A helical minibinder against a bacterial cupin domain

How does a small helical protein hold on to a surface that mixes oily side chains with charged ones? Nonpolar groups gain from being covered, while charged groups need water or a suitable partner, and a binder must serve both at once. That is the problem posed by a patch of strands and loops on our target, a bacterial cupin domain-containing protein. The structures and binding changes that follow are a computational model's predictions, not experimental observations.

Target sequence: SDGIEMKYLWDAETFLLRCQPGAIIPPHGHDLTEHLIVVSGDLLIDDMAFAVGDYHTMPPGTRHDNARTRGGCILFVQSRA

Starting binder, 80 residues: MRARRLLLRNLRSRRRRLMRRIMRTIRKFIERAAEEKIREIRETLPPEEAEEAVKELKEEVEKTLEDLEKELEKEEEEED

Folding the sequences together gives this model.
Amino acid sequence: SDGIEMKYLWDAETFLLRCQPGAIIPPHGHDLTEHLIVVSGDLLIDDMAFAVGDYHTMPPGTRHDNARTRGGCILFVQSRA
Amino acid sequence: MRARRLLLRNLRSRRRRLMRRIMRTIRKFIERAAEEKIREIRETLPPEEAEEAVKELKEEVEKTLEDLEKELEKEEEEED
């Protein structure tokens, strides 16, 4: 929301996020596995750091309570099995 | 050739390869989701309507991939 811009592709399950430096990425619910690819920048989830090219999956019902970016990022996100 | 210049060239090369890998991965995710949607369209609509909807979906998918490729190329070109 604050400093985060979302672009849905042809449906609501696939989207890009553009996050400004320091943005906090709020958790959201999903019934399927969420696939995340760091396209640009950096991403911190709890105490784990992800860089460009890193791929991460979040199981259904998972919350990432502390997801943020220090320098800003672009993320590709898709919910599917 | 100076060591700094060679290092910068190697970093640019590595980044280009990484961006291509990222794009290939994203393309697979997008194409898989689109194929599932195409099957659903063909199962639920009469054939003429289904093929028109499939054509529109494929055009949207191609535009999405083009936009994403431009984003990745922009990242690469800012180093050159």

The binder lays two helices against the site. The first brings Leu18, Ile22, Ile26 and Phe29 to the target's strands and adjoining loops, and the second brings Val61, Leu68 and several acidic residues. Every replacement is in the binder, and target residues are identified as such. Each round is compared with the reference, the best design so far.

Round 1. Problem: Would you keep or drop the variant combining Ile22 to Leu with Phe29 to Leu? Solution: Drop it; predicted binding suffers. In the first helix, Ile22 rests against target Val39, Val52 and Gly53. Phe29 meets target His35, Tyr55, Phe76, Gln78 and Arg80, with a backbone hydrogen bond to Gln78. The variant cannot be placed reliably on the target. Both leucines preserve oiliness, so shape probably matters, though we cannot apportion the blame.

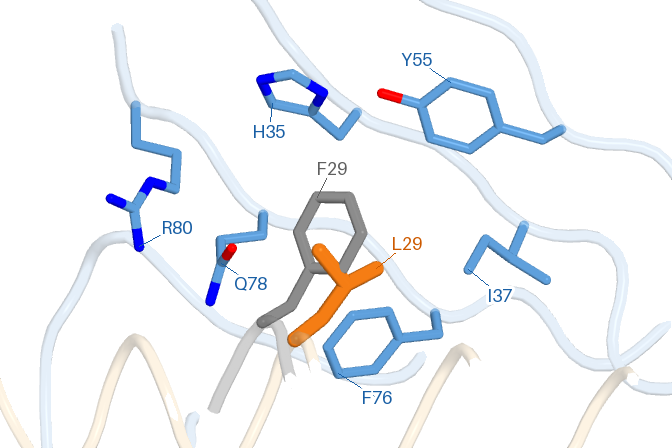
Phe29 to Leu near target His35, Tyr55 and Phe76, with the old side chain gray, the new one orange and target residues blue. These views use one predicted model apiece and draw its polar contacts as dashes; the text goes by what most predictions agree on, which may be fewer bonds.

Round 2. Problem: Does Arg32 to Asn confer improved recognition of the target? Solution: No; predicted recognition is essentially unaffected. Arg32, in the first helix, puts a positive charge near target Arg80. Neutral Asn only grazes that residue, and binder Glu36 gains a salt bridge to it, while Phe29 loses touch with it. These changes may offset one another. The starting design remains the reference.

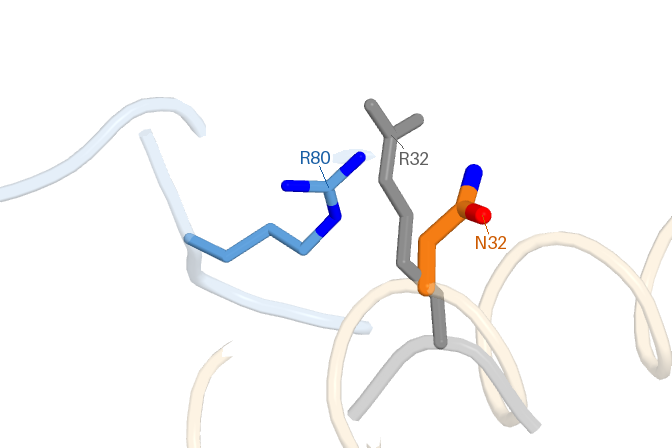
Arg32 to Asn beside target Arg80.

Round 3. Problem: Does Arg32 to Gly strengthen binding? Solution: No, computed binding stays about the same. Glycine removes the like charge near target Arg80 and makes no lasting contact of its own. Apparently that repulsion costs little, perhaps because water screens it. We keep the reference.

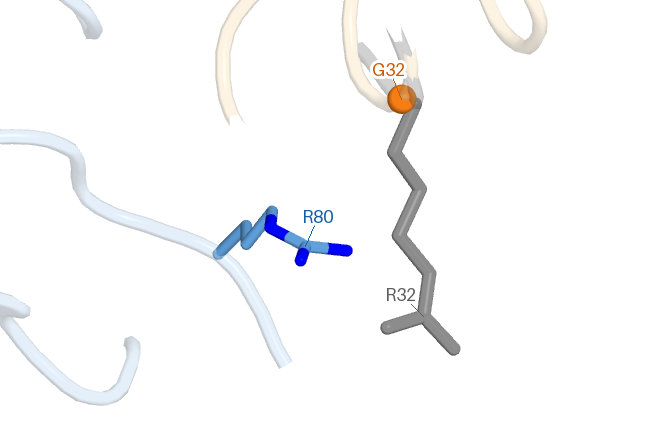
Arg32 to Gly, shown with target Arg80.

Round 4. Problem: Is it true that Asp67 to Val would impair recognition? Solution: Not true; modelled recognition stays steady. Asp67, in the second helix, forms a salt bridge with target Lys7, which valine merely brushes. Binder Glu60 also leaves target Trp10. The bridge seems dispensable, as charge pairs competing with water often are, but the replacement earns no place in the reference.

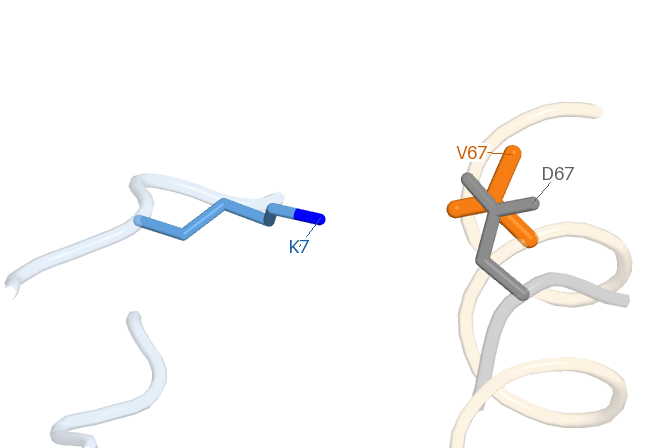
Asp67 to Val next to target Lys7.

Round 5. Problem: Is Leu18 to Thr predicted to improve on the reference? Solution: No, the two are roughly equal. Leu18, in the first helix, leans on Val52 in a target loop, and the shorter, more polar threonine hardly reaches it. A light touch from a branched side chain may suffice in this design. Leu18 stays.

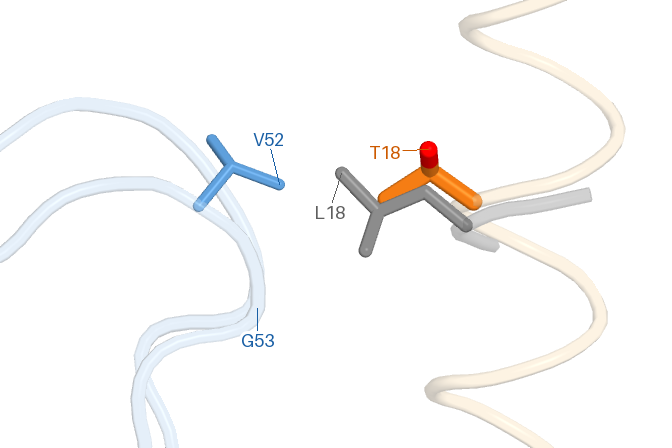
Leu18 to Thr opposite target Val52 and Gly53.

Round 6. Problem: Would you expect Arg32 to Phe to loosen the binder's hold? Solution: No, the predicted hold is about the same. The ring lies against target Arg80, exchanging like charges for a pairing that aromatic groups generally suit. Binder Ala34 gains contact with target Trp10 as Glu60 loses it. An attractive-looking contact brings no net benefit, and the reference stands.

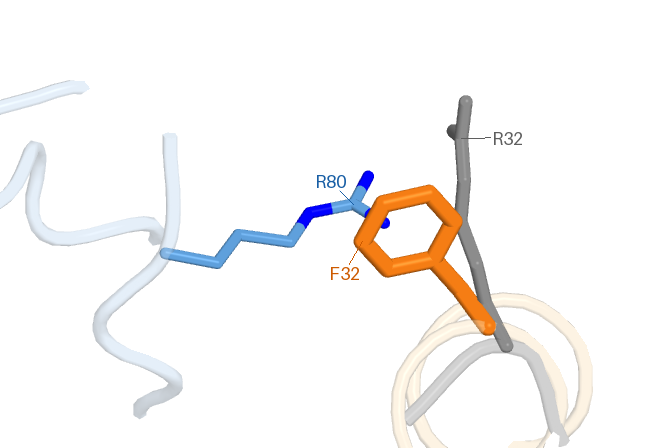
Arg32 to Phe alongside target Arg80.

Round 7. Problem: Would you keep the Ala34 to Leu variant or drop it? Solution: Keep it; predicted binding improves. From the first helix, alanine scarcely reaches Trp10 in a target loop, whereas leucine settles against it. Binder Lys37 also meets that tryptophan and forms a salt bridge with target Asp11, and Thr64 reaches target Lys7, although Glu60 leaves the tryptophan. Better nonpolar cover for the broad indole ring is a plausible explanation. This is our new reference.

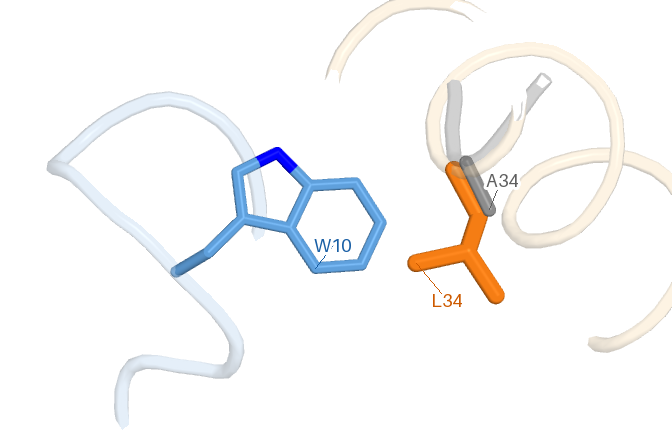
Ala34 to Leu facing target Trp10.

Round 8. Problem: Does Ile30 to Met, together with Glu36 to Asp, confer improved recognition? Solution: No, predicted recognition worsens sharply. Ile30, in the first helix, touches target Leu9, Trp10 and Phe76; methionine misses the tryptophan. Binder Leu34 loses it too, while Thr64 and Leu68 part from target Lys7 and Val39, respectively. Neither acid at position 36 has a steady partner. Uncovering the tryptophan is a likely cause, but the replacements are not tested separately, and we discard both.

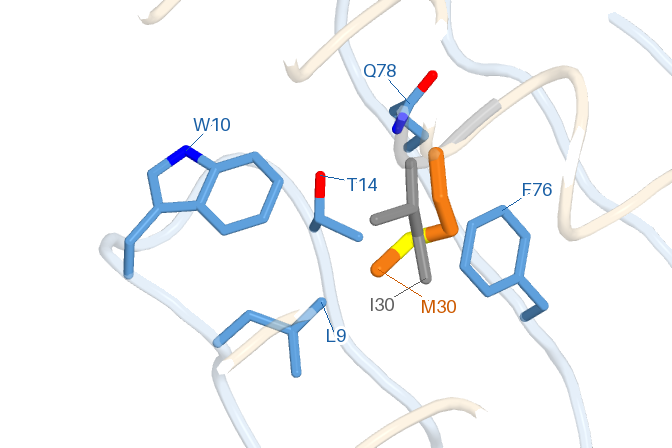
Ile30 to Met among target Leu9, Trp10 and Phe76.

Round 9. Problem: Does Leu18 to Ala strengthen binding? Solution: No, computed binding gets much weaker. Alanine gives up target Val52, and more distant contacts go as well: binder Leu34 with target Trp10, Thr64 with target Lys7, and Leu68 with target Ile74. Threonine is tolerated here in the starting design, so perhaps some bulk beyond a methyl group helps seat the helices. We retain Leu18.

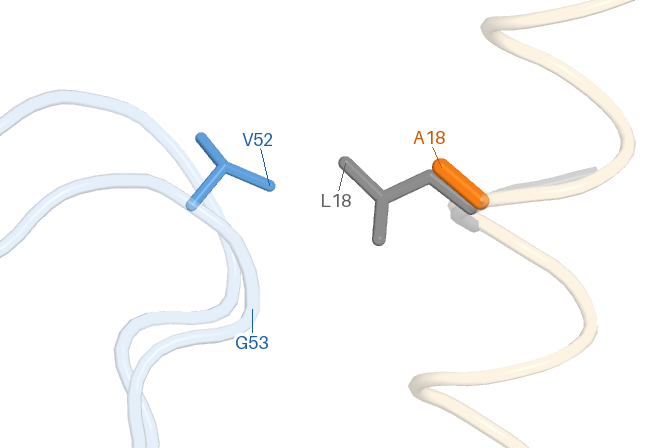
Leu18 to Ala near target Val52 and Gly53.

Round 10. Problem: Phe29 to Ala would impair recognition: true or false? Solution: True, and the predicted loss is large. Alanine keeps target Phe76 and the backbone hydrogen bond to target Gln78, but abandons target His35, Ile37 and Tyr55. Binder Leu34 also loses target Trp10, and Lys37 its bridge to target Asp11. Since the hydrogen bond survives, the ring's broad coverage appears to be what matters. Phe29 stays.

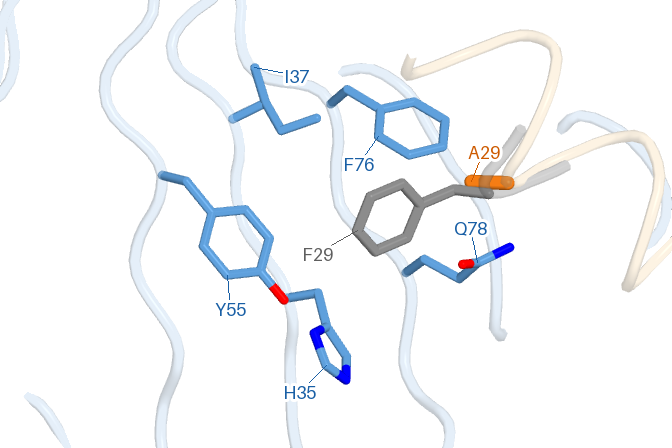
Phe29 to Ala with target His35, Ile37, Tyr55, Phe76 and Gln78.

Round 11. Problem: Is Leu68 to Tyr predicted to be an improvement? Solution: No, it is a step backward. Leu68, in the second helix, nestles among target Leu16, Val39 and Ile74. Tyrosine trades the latter two for target Lys7 and Phe76, and hydrogen-bonds to the backbone of target Lys7 and Leu16. Binder Leu72 and Glu75 reach target Ile74, and Glu75 switches from target Ser40 to Arg18, while Lys37 loses its salt bridge. The new bonds apparently do not repay leucine's lost fit, so we keep the reference.

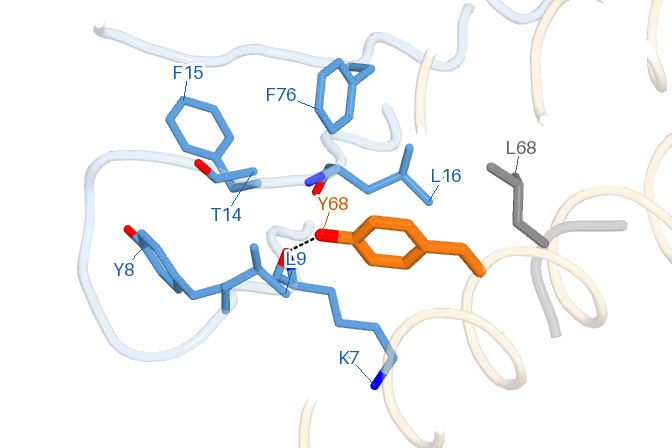
Leu68 to Tyr near target Lys7, Leu16 and Phe76.

Round 12. Problem: Would you expect Leu68 to Ile to loosen the hold? Solution: Yes, the modelled hold loosens greatly. Isoleucine keeps target Leu16 but misses target Val39 and Ile74, and a restored bridge from binder Asp67 to target Lys7 does not rescue it. Isoleucine matches leucine in size but branches nearer the backbone, which suggests that this hollow selects for shape. Leu68 remains.

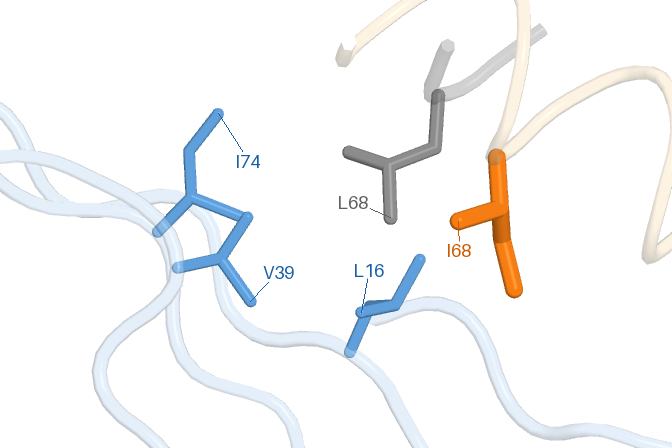
Leu68 to Ile among target Leu16, Val39 and Ile74.

Round 13. Problem: Would you keep or drop the variant pairing Glu36 to Arg with Val61 to Thr? Solution: Drop it; binding is predicted to suffer. Val61, in the second helix, covers target Leu9 and Trp10, and threonine exchanges that cover for a hydrogen bond to the tryptophan. Arg36 skims target Glu13 and Arg80, where the glutamate has no steady contact, and binder Lys37 loses target Asp11. A hydroxyl may be a poor substitute for a methyl here, though either replacement could be responsible.

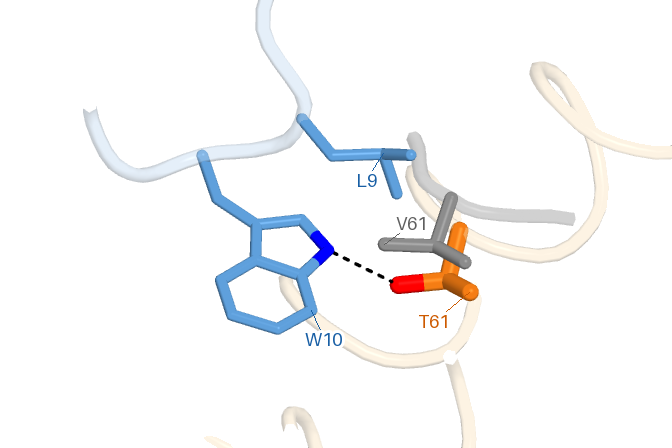
Val61 to Thr beside target Leu9 and Trp10.

Round 14. Problem: Does Ile22 to Tyr confer improved recognition? Solution: No, predicted recognition is far worse. Isoleucine fits against target Val39, Val52 and Gly53, whereas the tyrosine variant finds no dependable binding position. A long, rigid ring may simply lack room where the helix approaches the target so closely. Ile22 stays.

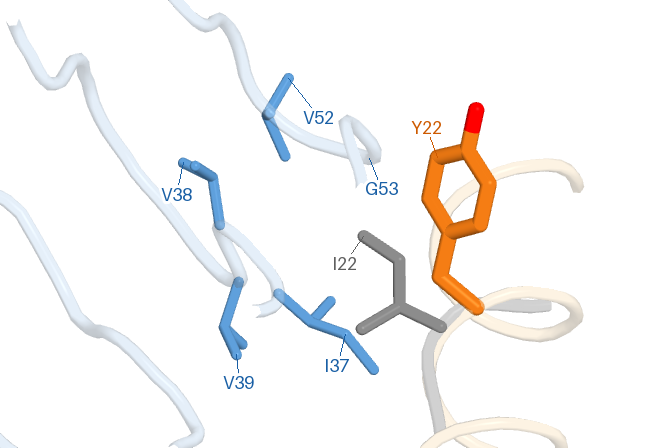
Ile22 to Tyr, laid onto the earlier design's pose, near target Val39, Val52 and Gly53.

Round 15. Problem: Does Arg32 to Pro strengthen binding? Solution: Yes, it strengthens predicted binding. In the current reference Arg32 only grazes target Arg80, and proline does the same. Neighbouring binder Ala33 now rests against that arginine, while Phe29 loses its close packing with target Gln78. Charge removal alone is an unlikely explanation, given Asn, Gly and Phe. Proline restricts the backbone and can bend a helix, so it may reposition this stretch, but the contacts do not settle the matter. The variant becomes the reference.

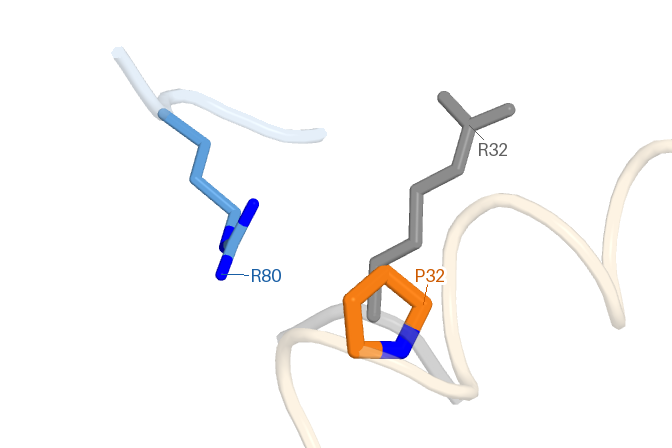
Arg32 to Pro near target Arg80.

Round 16. Problem: Is it true that Ile26 to Met, with Glu43 to Arg, would impair recognition? Solution: Not true; recognition is predicted to improve. Both sit in the first helix. Methionine contacts target Phe76 just as isoleucine does, and neither residue at position 43 steadily touches the target. The contacts therefore do not explain the gain. Flexible methionine might fit the ring better, or the charge reversal might act indirectly. We carry both into the new reference.

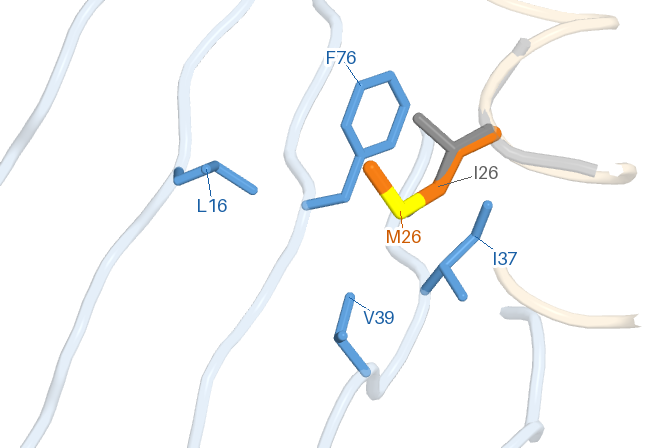
Ile26 to Met with target Leu16, Ile37, Val39 and Phe76.

Round 17. Problem: Is Glu75 to Val predicted to improve on the reference? Solution: No, it comes out roughly equal. Glu75, near the end of the second helix, hydrogen-bonds to target Ser40, and valine makes no lasting contact. That bond seems to add little, perhaps because water serves the serine equally well. The reference is unchanged.

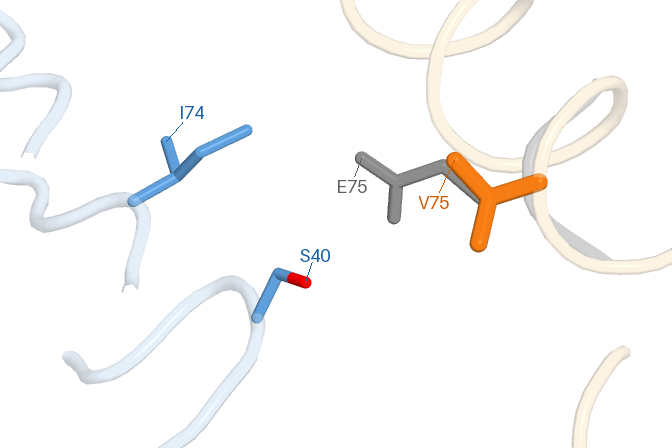
Glu75 to Val near target Ser40 and Ile74.

Round 18. Problem: Would you expect Met26 to His, combined with Phe29 to Tyr, to loosen the hold? Solution: Yes, the computed hold is much looser. Met26 and Phe29 both lie against target Phe76, with Phe29 also covering target His35, Ile37 and Tyr55. No trustworthy placement emerges for the variant. Each replacement brings a polar group to a largely nonpolar patch, where shedding water could be costly. We cannot separate their effects and keep neither.

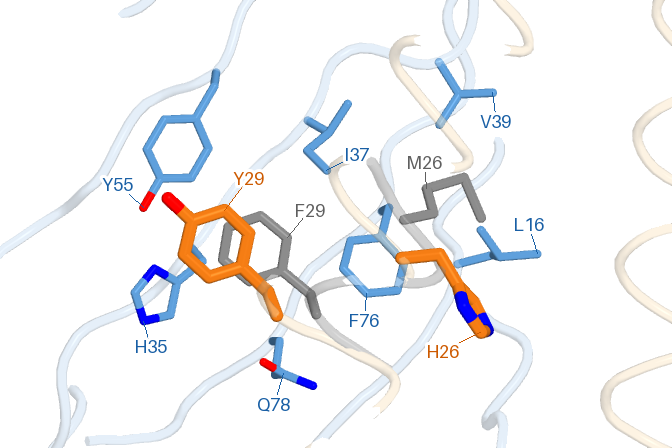
Phe29 to Tyr and Met26 to His, laid onto the earlier design's pose, near target His35, Ile37, Tyr55 and Phe76.

Round 19. Problem: Would you keep the Pro32 to Asp variant or drop it? Solution: Drop it; predicted binding suffers badly. Despite its opposite charge, aspartate forms no salt bridge with target Arg80 and merely brushes it. Binder Ala33 loses that arginine and Leu68 loses target Val39, although Thr64 gains target Leu9. This fits the idea that proline helps through backbone shape, which an acid cannot reproduce.

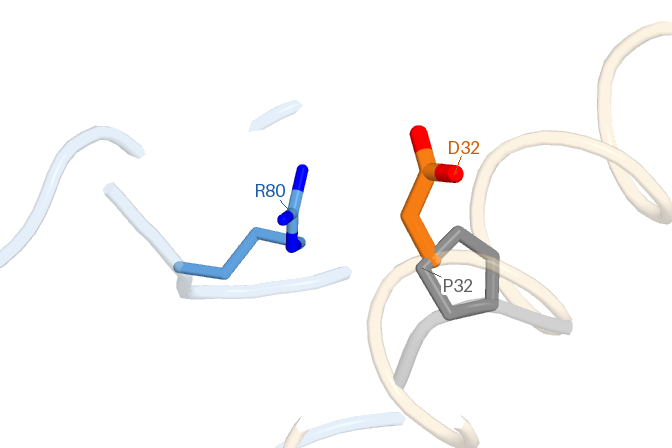
Pro32 to Asp beside target Arg80.

The best design overall is the reference from round 16, carrying Ile26 to Met, Arg32 to Pro, Ala34 to Leu and Glu43 to Arg. It is predicted to bind far better than the starting design, with a confidently modelled interface.

Final binder: MRARRLLLRNLRSRRRRLMRRIMRTMRKFIEPALEEKIREIRRTLPPEEAEEAVKELKEEVEKTLEDLEKELEKEEEEED

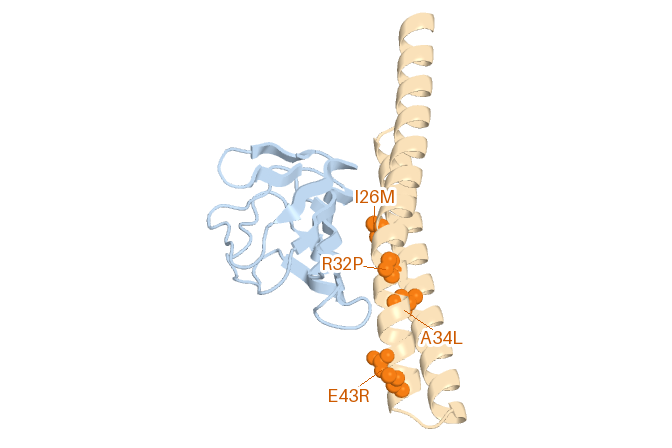
The whole final complex, with the target pale blue, the binder pale orange and side chains that differ from the start as orange spheres.

What, then, does this target want from a binder? The predictions favor well-shaped nonpolar side chains across its strands: Phe29 over target His35, Ile37, Tyr55 and Phe76; Ile22 against target Val39 and Gly53; and Leu68 among target Leu16, Val39 and Ile74. Position 18 appears to need more bulk than alanine near target Val52. They also favor covering target Trp10 with Leu34, alongside Ile30 and Val61, although the evidence for those two comes from paired replacements. Proline is the preferred residue tried at position 32, and Met26 and Arg43 are supported only as a pair.

The predictions argue against shrinking Phe29, putting tyrosine at position 22, changing the shape of Leu68, or placing aspartate at position 32. Variants that add polar groups at positions 26 and 29, or at 61 alongside Arg36, also fare poorly. By contrast, the polar contacts of Asp67 and Glu75 can each be given up at little predicted cost. On this surface, the predictions favor a close nonpolar fit over additional hydrogen bonds and salt bridges.